The target is Anapc10 from Apansporoblastina.

Target sequence: MIEFQLSSSKRGYGLKELLLEDLKEYWSSDAVLPHRITILFNKKEFIYSIELYLSFSKDESYTPENVNWYFNGVERSVNLTEPEGWTAFMICDKTAKIDLVITGNHTDGKDSHVRNLRIKKSPEEIFYF

Starting binder: MRRVILKVGLEYTDPEGTYWMIAFPIEAPEEGAERALRRAREIAREIIEEIREKHGEGVEVELHIRRVDLN

The two are predicted to dock like this:
């Protein structure tokens, strides 16, 4: 069992849309930056990566650029350049909680679009939820 | 023999305005998909009761069930 939390969500563009395998659907925030996805596991799990499906070609200024993520008191950061497809945020640790925080979008956009989320237990193994 | 995963999600907003989803899978053989669907609804009902006990009877919870076929 996994619990997901979003910092904000536009009606009709929430967790259901984020977790559908239909890439025409997406989560859209509905607030000022930063935007956050929290993942809570019911017990510590070894997580290889969290992956977000991002599409600069479709989402333009809604596309995340600056992302921090947190687990076990560790902070990681990345700056993305016009991402297109699955973007990996590496964990490689046992954790019960992961926070992904979008701190900025391309072209100074306010709200972010994320078209899918998946969790990997290894380079080739998906964590089904 | 094919297997399926039912991806069950329970989406709600708590009284403080936080958006949540509780997600869990049910894996079954294809011929057991209908029984698995009934089990998913039973589990979801129990979780909805727990959400309302914790956050209040007025909390609206949306149930989503999505089928994924495995190779």
């Amino acid at each position: 069992m996994i619990e997901f939390q979003l910092s904000s969500s536009k009606r009709g563009y929430g967790l259901k849309e984020l977790l559908l395998e239909d890439l025409k659907e997406y989560w859209s925030s509905d607030a000022v930056l930063p935007h956050r996805i929290t993942i809570l596991f019911n017990k510590k799990e070894f997580i290889y990566s969290i992956e977000l499906y991002l599409s600069f070609s479709k989402d333009e200024s809604y596309t995340p650029e600056n992302v921090n993520w947190y687990f076990n008191g560790v902070e990681r950061s990345v700056n993305l350049t016009e991402p297109e497809g699955w973007t990996a945020f590496m964990i490689c640790d046992k954790t019960a909680k992961i926070d992904l925080v979008i701190t900025g979008n391309h072209t100074d956009g306010k709200d972010s679009h994320v078209r899918n989320l998946r969790i990997k237990k290894s380079p080739e193994e998906i964590f089904y939820f | 023999m094919r297997r399926v995963i039912l991806k069950v999600g329970l989406e709600y907003t708590d009284p403080e305005g936080t958006y949540w989803m509780i997600a869990f899978p049910i894996e079954a053989p294809e011929e057991g998909a209908e029984r698995a669907l009934r089990r998913a609804r039973e589990i979801a009902r129990e979780i909805i009761e727990e959400i309302r006990e914790k956050h209040g009877e007025g909390v609206e919870v949306e149930l989503h069930i999505r089928r994924v076929d495995l190779n």

All structures and outcomes here were predicted computationally, and none was measured in an experiment.

The first mutant combined K7->L on binder strand 1 with I22->V on strand 2, and its predicted affinity was higher than the starting design's. Position 7 gave up a salt bridge to target E21, but the leucine kept the contact with target F129 and added Y128. V22 lay against target M1 and E3, as isoleucine had. Leucine plausibly suited the aromatic patch, though neither substitution was tested alone. This became the current lead.

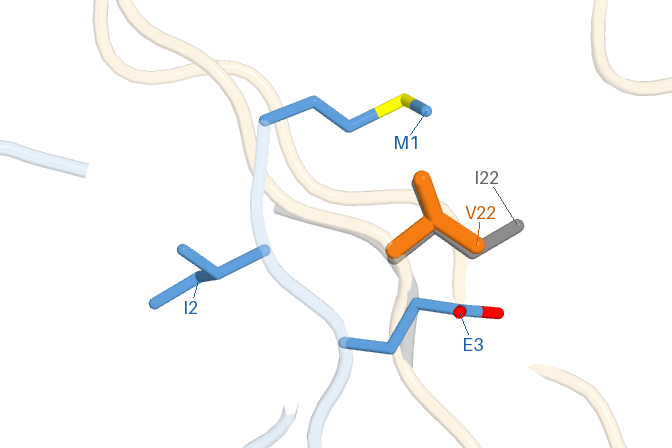
I22->V beside target M1, I2 and E3, with the old side chain gray, the new one orange and target residues blue. Only one of the repeated predictions is pictured each time, with dashes for its possible hydrogen bonds; only those that persist from model to model count as bonds in the text.

Modelling P25->A on strand 2 with R39->E on helix 1 suggested much better binding. A25 rested on target Y128 as proline had, and position 39 had no lasting target contact either way. Binder Y19 also shifted, trading its backbone hydrogen bond with target L6 for one to the L15 backbone. Removing proline may have relaxed the strand, but the contacts did not clearly explain so large a gain. Both substitutions joined the current lead.

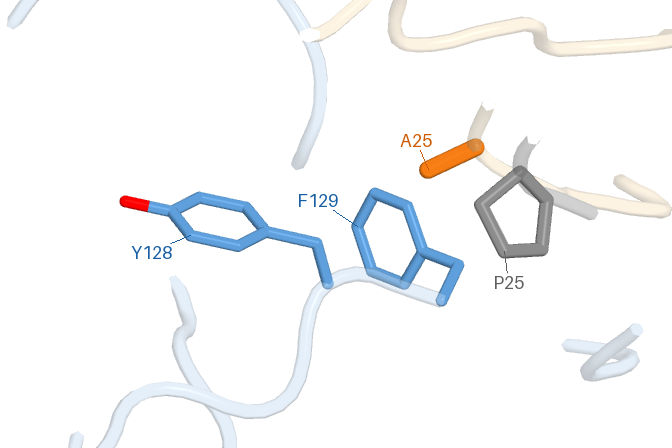
P25->A with target Y128 and F129.

With M21->R on strand 2, the binder's predicted hold loosened sharply. M21 had paired its backbone with target F4 and laid its side chain against L15, K16, L19 and L20. The mutant could not be placed reliably, probably because a positive charge fitted badly among leucines and beside a lysine.

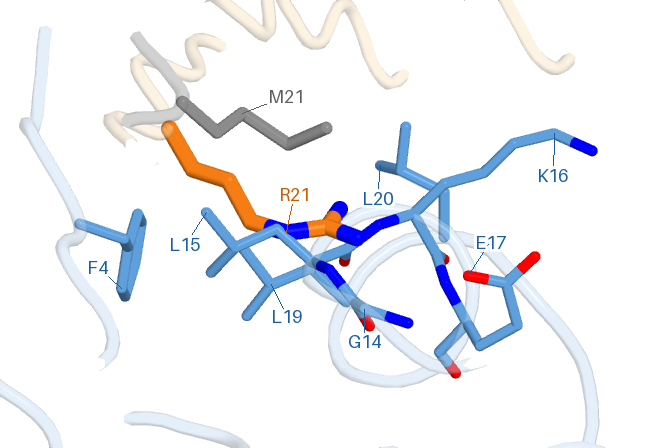
M21->R overlaid on the earlier pose, with target F4, L15, K16, L19 and L20.

After A23->L, also on strand 2, the binder was expected to bind far more loosely. A23 had hydrogen-bonded to the backbone of target I2, with its methyl group against F4 and F129. No convincing complex emerged with leucine, which may have been too bulky to let the backbones meet.

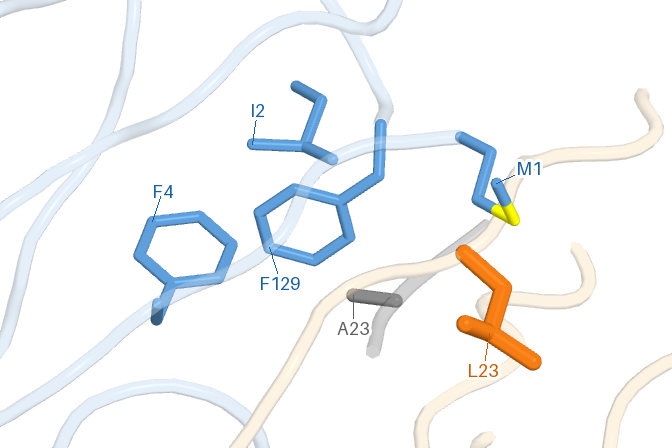
A23->L overlaid on the earlier pose, with target M1, I2, F4 and F129.

Pairing A25->D with the loop substitution L70->F left predicted affinity about level with the current lead's. D25 kept the contact with target Y128 and added a hydrogen bond to the F129 backbone, while F70 lost leucine's faint contact with Y128. The new bond may only have repaid the cost of desolvating a charge. Neither substitution was kept.

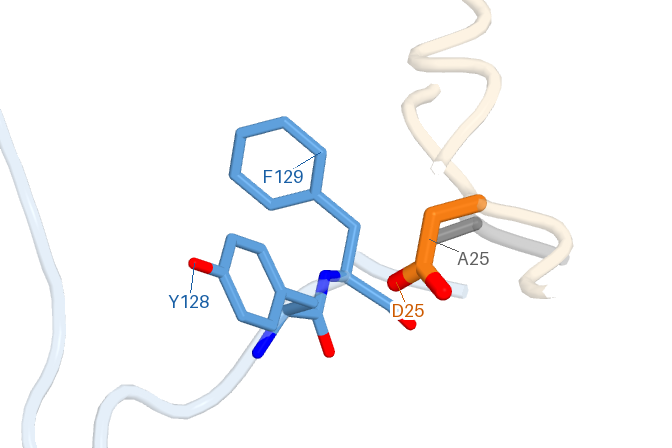
A25->D with target Y128 and F129.

The calculation for V22->R on strand 2 pointed to much poorer binding. Arginine formed a salt bridge with target E3 but gave up valine's packing on M1, which binder F24 now touched. The ion pair apparently did not make up for losing a hydrophobic, β-branched residue well suited to a strand.

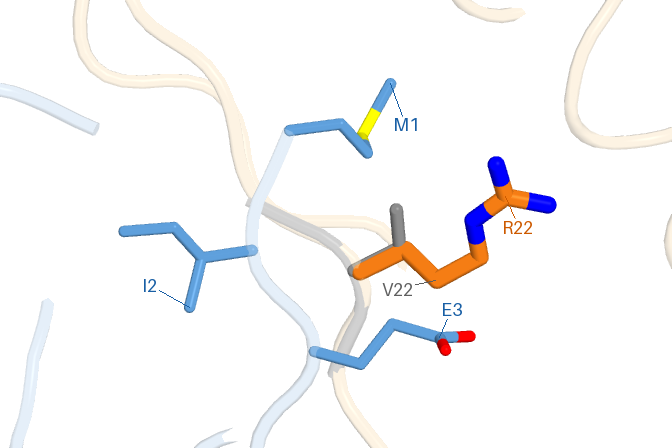
V22->R with target M1, I2 and E3.

With A23->S and A25->G together, the modelled grip weakened greatly and no dependable binding mode remained. These alanines had covered target F4 and F129, and Y128, respectively. Serine would bring a hydroxyl to an aromatic surface, and glycine would remove a methyl group and make the strand more flexible. Either could have been responsible.

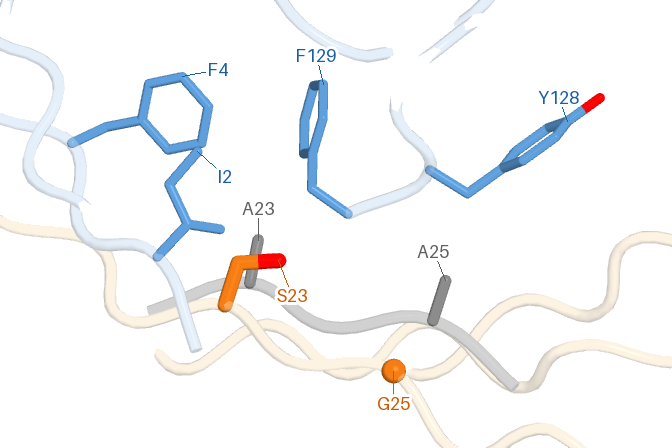
A23->S and A25->G with target I2, F4, Y128 and F129.

After L7->F on strand 1, binding was predicted to be much looser. Leucine had sat against target F129, whereas the mutant had no well-defined position on the target. Since the starting lysine had also been accommodated here, the rigid ring was probably the wrong shape for the space.

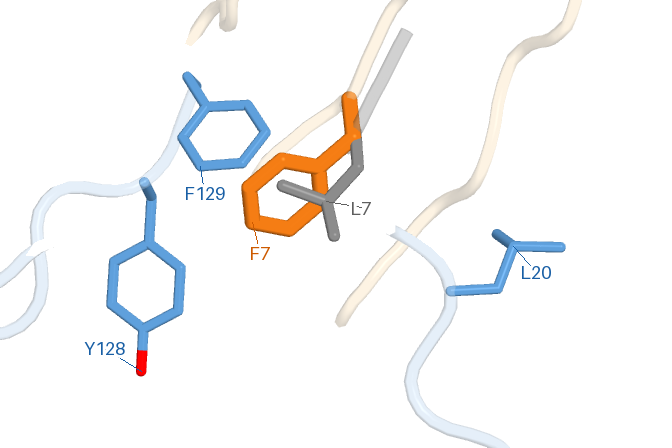
L7->F with target L20, Y128 and F129.

The M21->V mutant's computed affinity fell far below the current lead's, and its placement was uncertain. Valine is hydrophobic but short, so it probably could not reach across target L15, K16, L19 and L20 as methionine had. Together with the arginine result, this suggested that the position needed both length and nonpolar character.

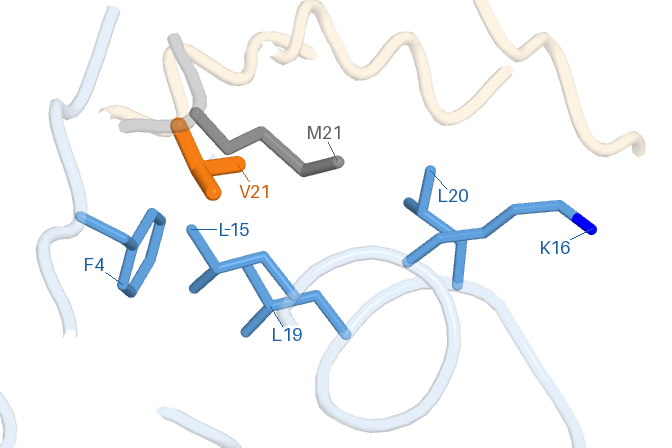
M21->V overlaid on the earlier pose, with target F4, L15, K16, L19 and L20.

Modelling Y12->F on strand 1 with F24->A on strand 2 indicated much poorer binding, with no credible docked arrangement. Y12 had only grazed target E3, and F24 had brushed M1 and F129. Such light contacts did not explain the drop, though losing the large F24 ring might have disturbed the binder's own packing.

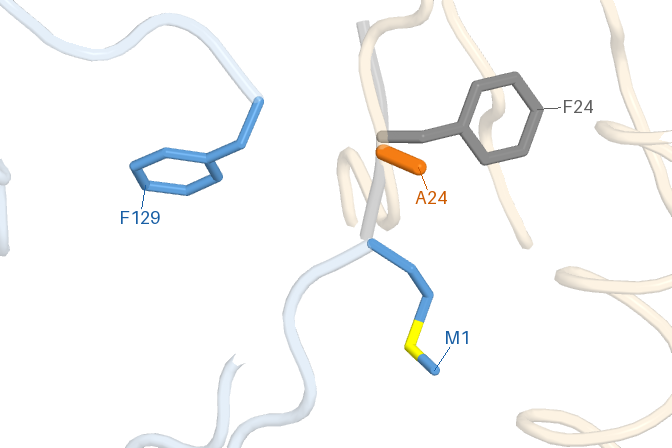
F24->A with target M1 and F129.

With I5->M on strand 1 and L70->Y in the loop, the predicted hold slackened severely and the complex was left unresolved. I5 had packed against target Y128, which L70 had touched only lightly. An aromatic at 70 had been tolerated earlier, making the loss of β-branched isoleucine the likelier cause, though this pair could not establish that.

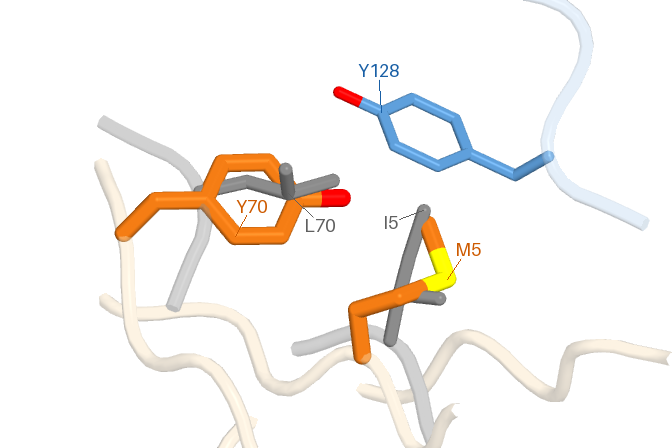
I5->M and L70->Y with target Y128.

After F24->Y alone, the binder was expected to bind much more weakly and could not be docked convincingly. Phenylalanine's marginal contacts with target M1 and F129 offered little explanation. The ring may have occupied a snug nonpolar space, possibly within the binder, that could not accept a hydroxyl.

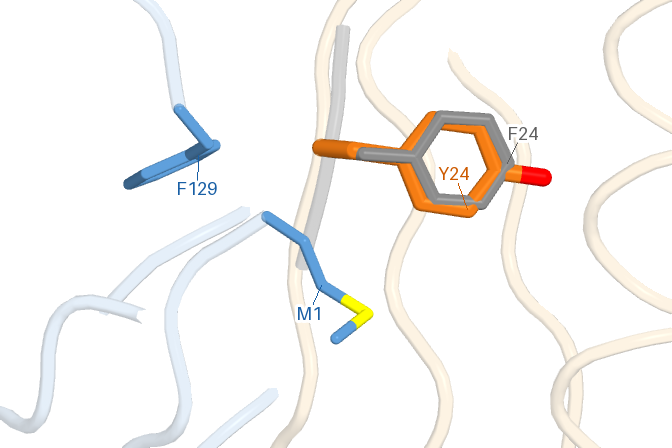
F24->Y overlaid on the earlier pose, with target M1 and F129.

Combining G9->M and E11->F on strand 1 gave a far lower predicted affinity than the current lead's, without a trustworthy complex. G9 had just skimmed target L20, and E11 had skimmed L15 and K16. The added bulk may have crowded the helical patch used by binder M21.

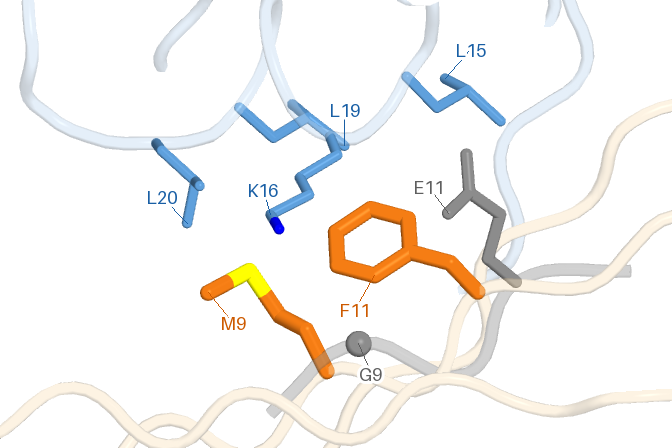
G9->M and E11->F with target L15, K16, L19 and L20.

The prediction for T18->I with Y19->R, both on strand 2, suggested roughly unchanged binding. I18 met target Q5 as threonine had. Y19 had packed against target L6, S9, G14 and L15 and hydrogen-bonded to the L15 backbone, while arginine made only glancing contacts with F4, Q5, L6 and L15. This end of the strand seemed forgiving, unless the two effects cancelled. The current lead stayed as it was.

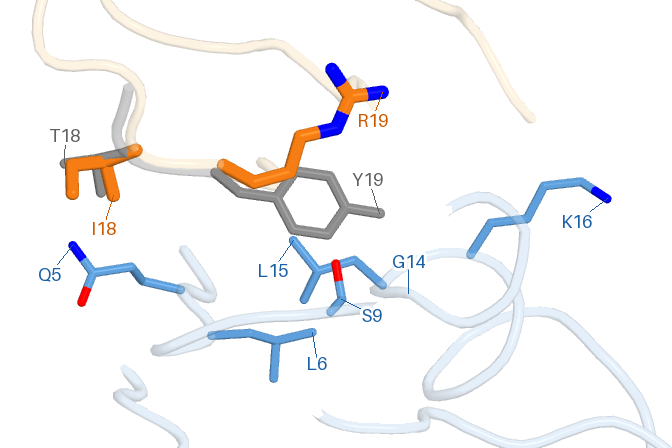
T18->I and Y19->R with target Q5, L6, S9, G14, L15 and K16.

With G9->P on strand 1 and I47->T on helix 1, the computed hold became far weaker, and no reliable fit was found. G9 had lain at the edge of target L20, and I47 had packed on target M1. Proline could have distorted the binder's sheet, and the smaller, polar threonine could have weakened the M1 contact. Their effects could not be separated.

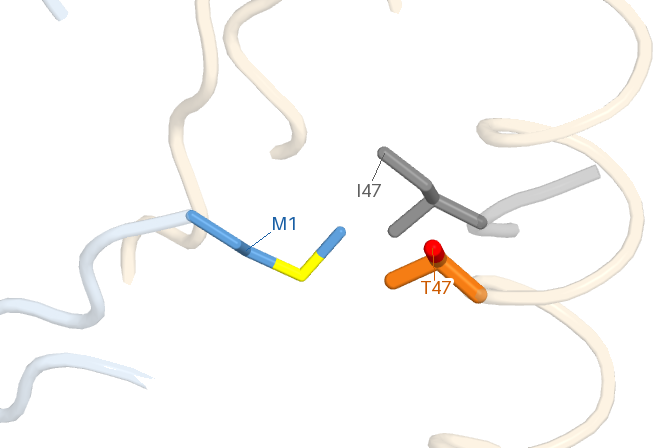
I47->T with target M1.

After W20->R on strand 2, the binder was predicted to bind more tightly. Tryptophan had lain across target E3, Q5 and L40. Arginine let go of L40, kept Q5 and formed a salt bridge with E3, while binder Y19 regained its backbone hydrogen bond with target L6 and lost the one to L15. A long cationic side chain probably suited this polar surface better than an indole. Unlike arginine at 22, it reached E3 without sacrificing valine's contact with M1. This became the current lead.

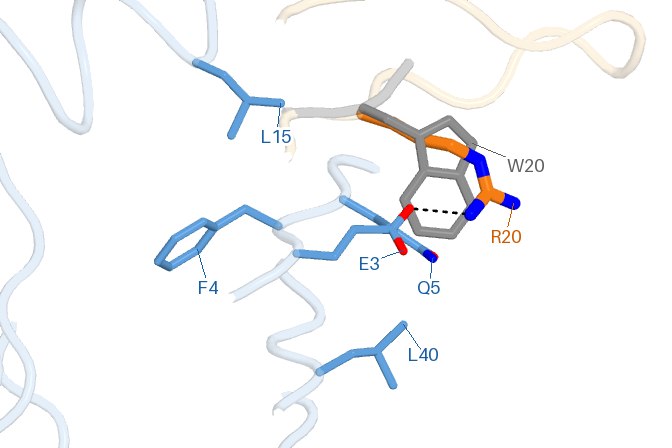
W20->R with target E3, F4, Q5, L15 and L40.

The mutant carrying Y12->Q on strand 1 and R20->Y on strand 2 had a much lower predicted affinity, and its binding mode was unclear. Tyrosine could not reproduce R20's salt bridge with target E3, which Y12 had only brushed. However, aromatic tryptophan had been workable at 20, so the substitution at 12 may also have contributed.

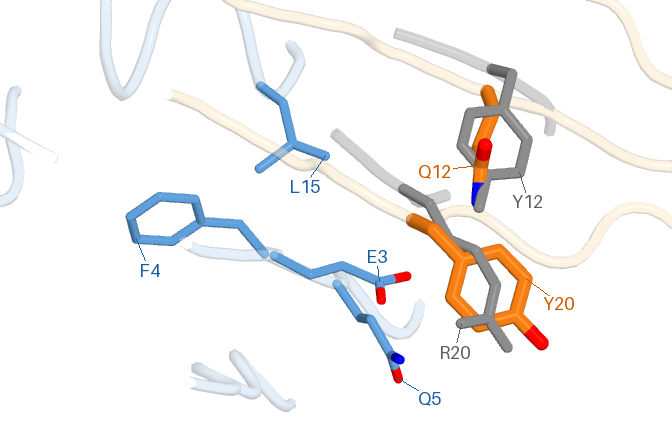
Y12->Q and R20->Y overlaid on the earlier pose, with target E3, F4, Q5 and L15.

The best design overall carried K7->L, I22->V, P25->A, R39->E and W20->R. It was predicted to bind far better than the starting design, with a confidently modelled interface.

Final binder: MRRVILLVGLEYTDPEGTYRMVAFAIEAPEEGAERALREAREIAREIIEEIREKHGEGVEVELHIRRVDLN

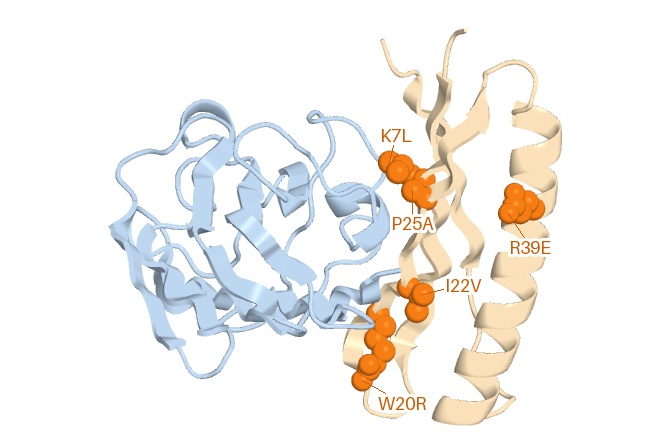
The final complex, with the target pale blue, the binder pale orange and the side chains changed from the start shown as orange spheres.

For this target, the predictions favored a binder strand that paired with the target's strand, through backbone hydrogen bonds from binder Y19, M21 and A23 to target L6, F4 and I2. They favored a long nonpolar side chain at 21 against the target's L15, K16 and L20, and a small alanine at 23 against F4 and F129. Arginine was preferred at 20, facing target E3 and Q5. The best models also covered target Y128 and F129 with binder I5, L7 and A25, and target M1 with V22 and I47. Binder H64 and R66 added contacts around target K16, L20 and E21 but were never varied.

Binder positions 18, 19 and 25 appeared to allow some variation, although only in paired substitutions. The predictions argued against arginine or valine at 21, leucine at 23, phenylalanine at 7, arginine at 22 and tyrosine at 24, and less directly against bulk or proline at 9. A new salt bridge or hydrogen bond was not enough on its own, and the predictions favored adding one where the strand pairing and close nonpolar packing stayed intact.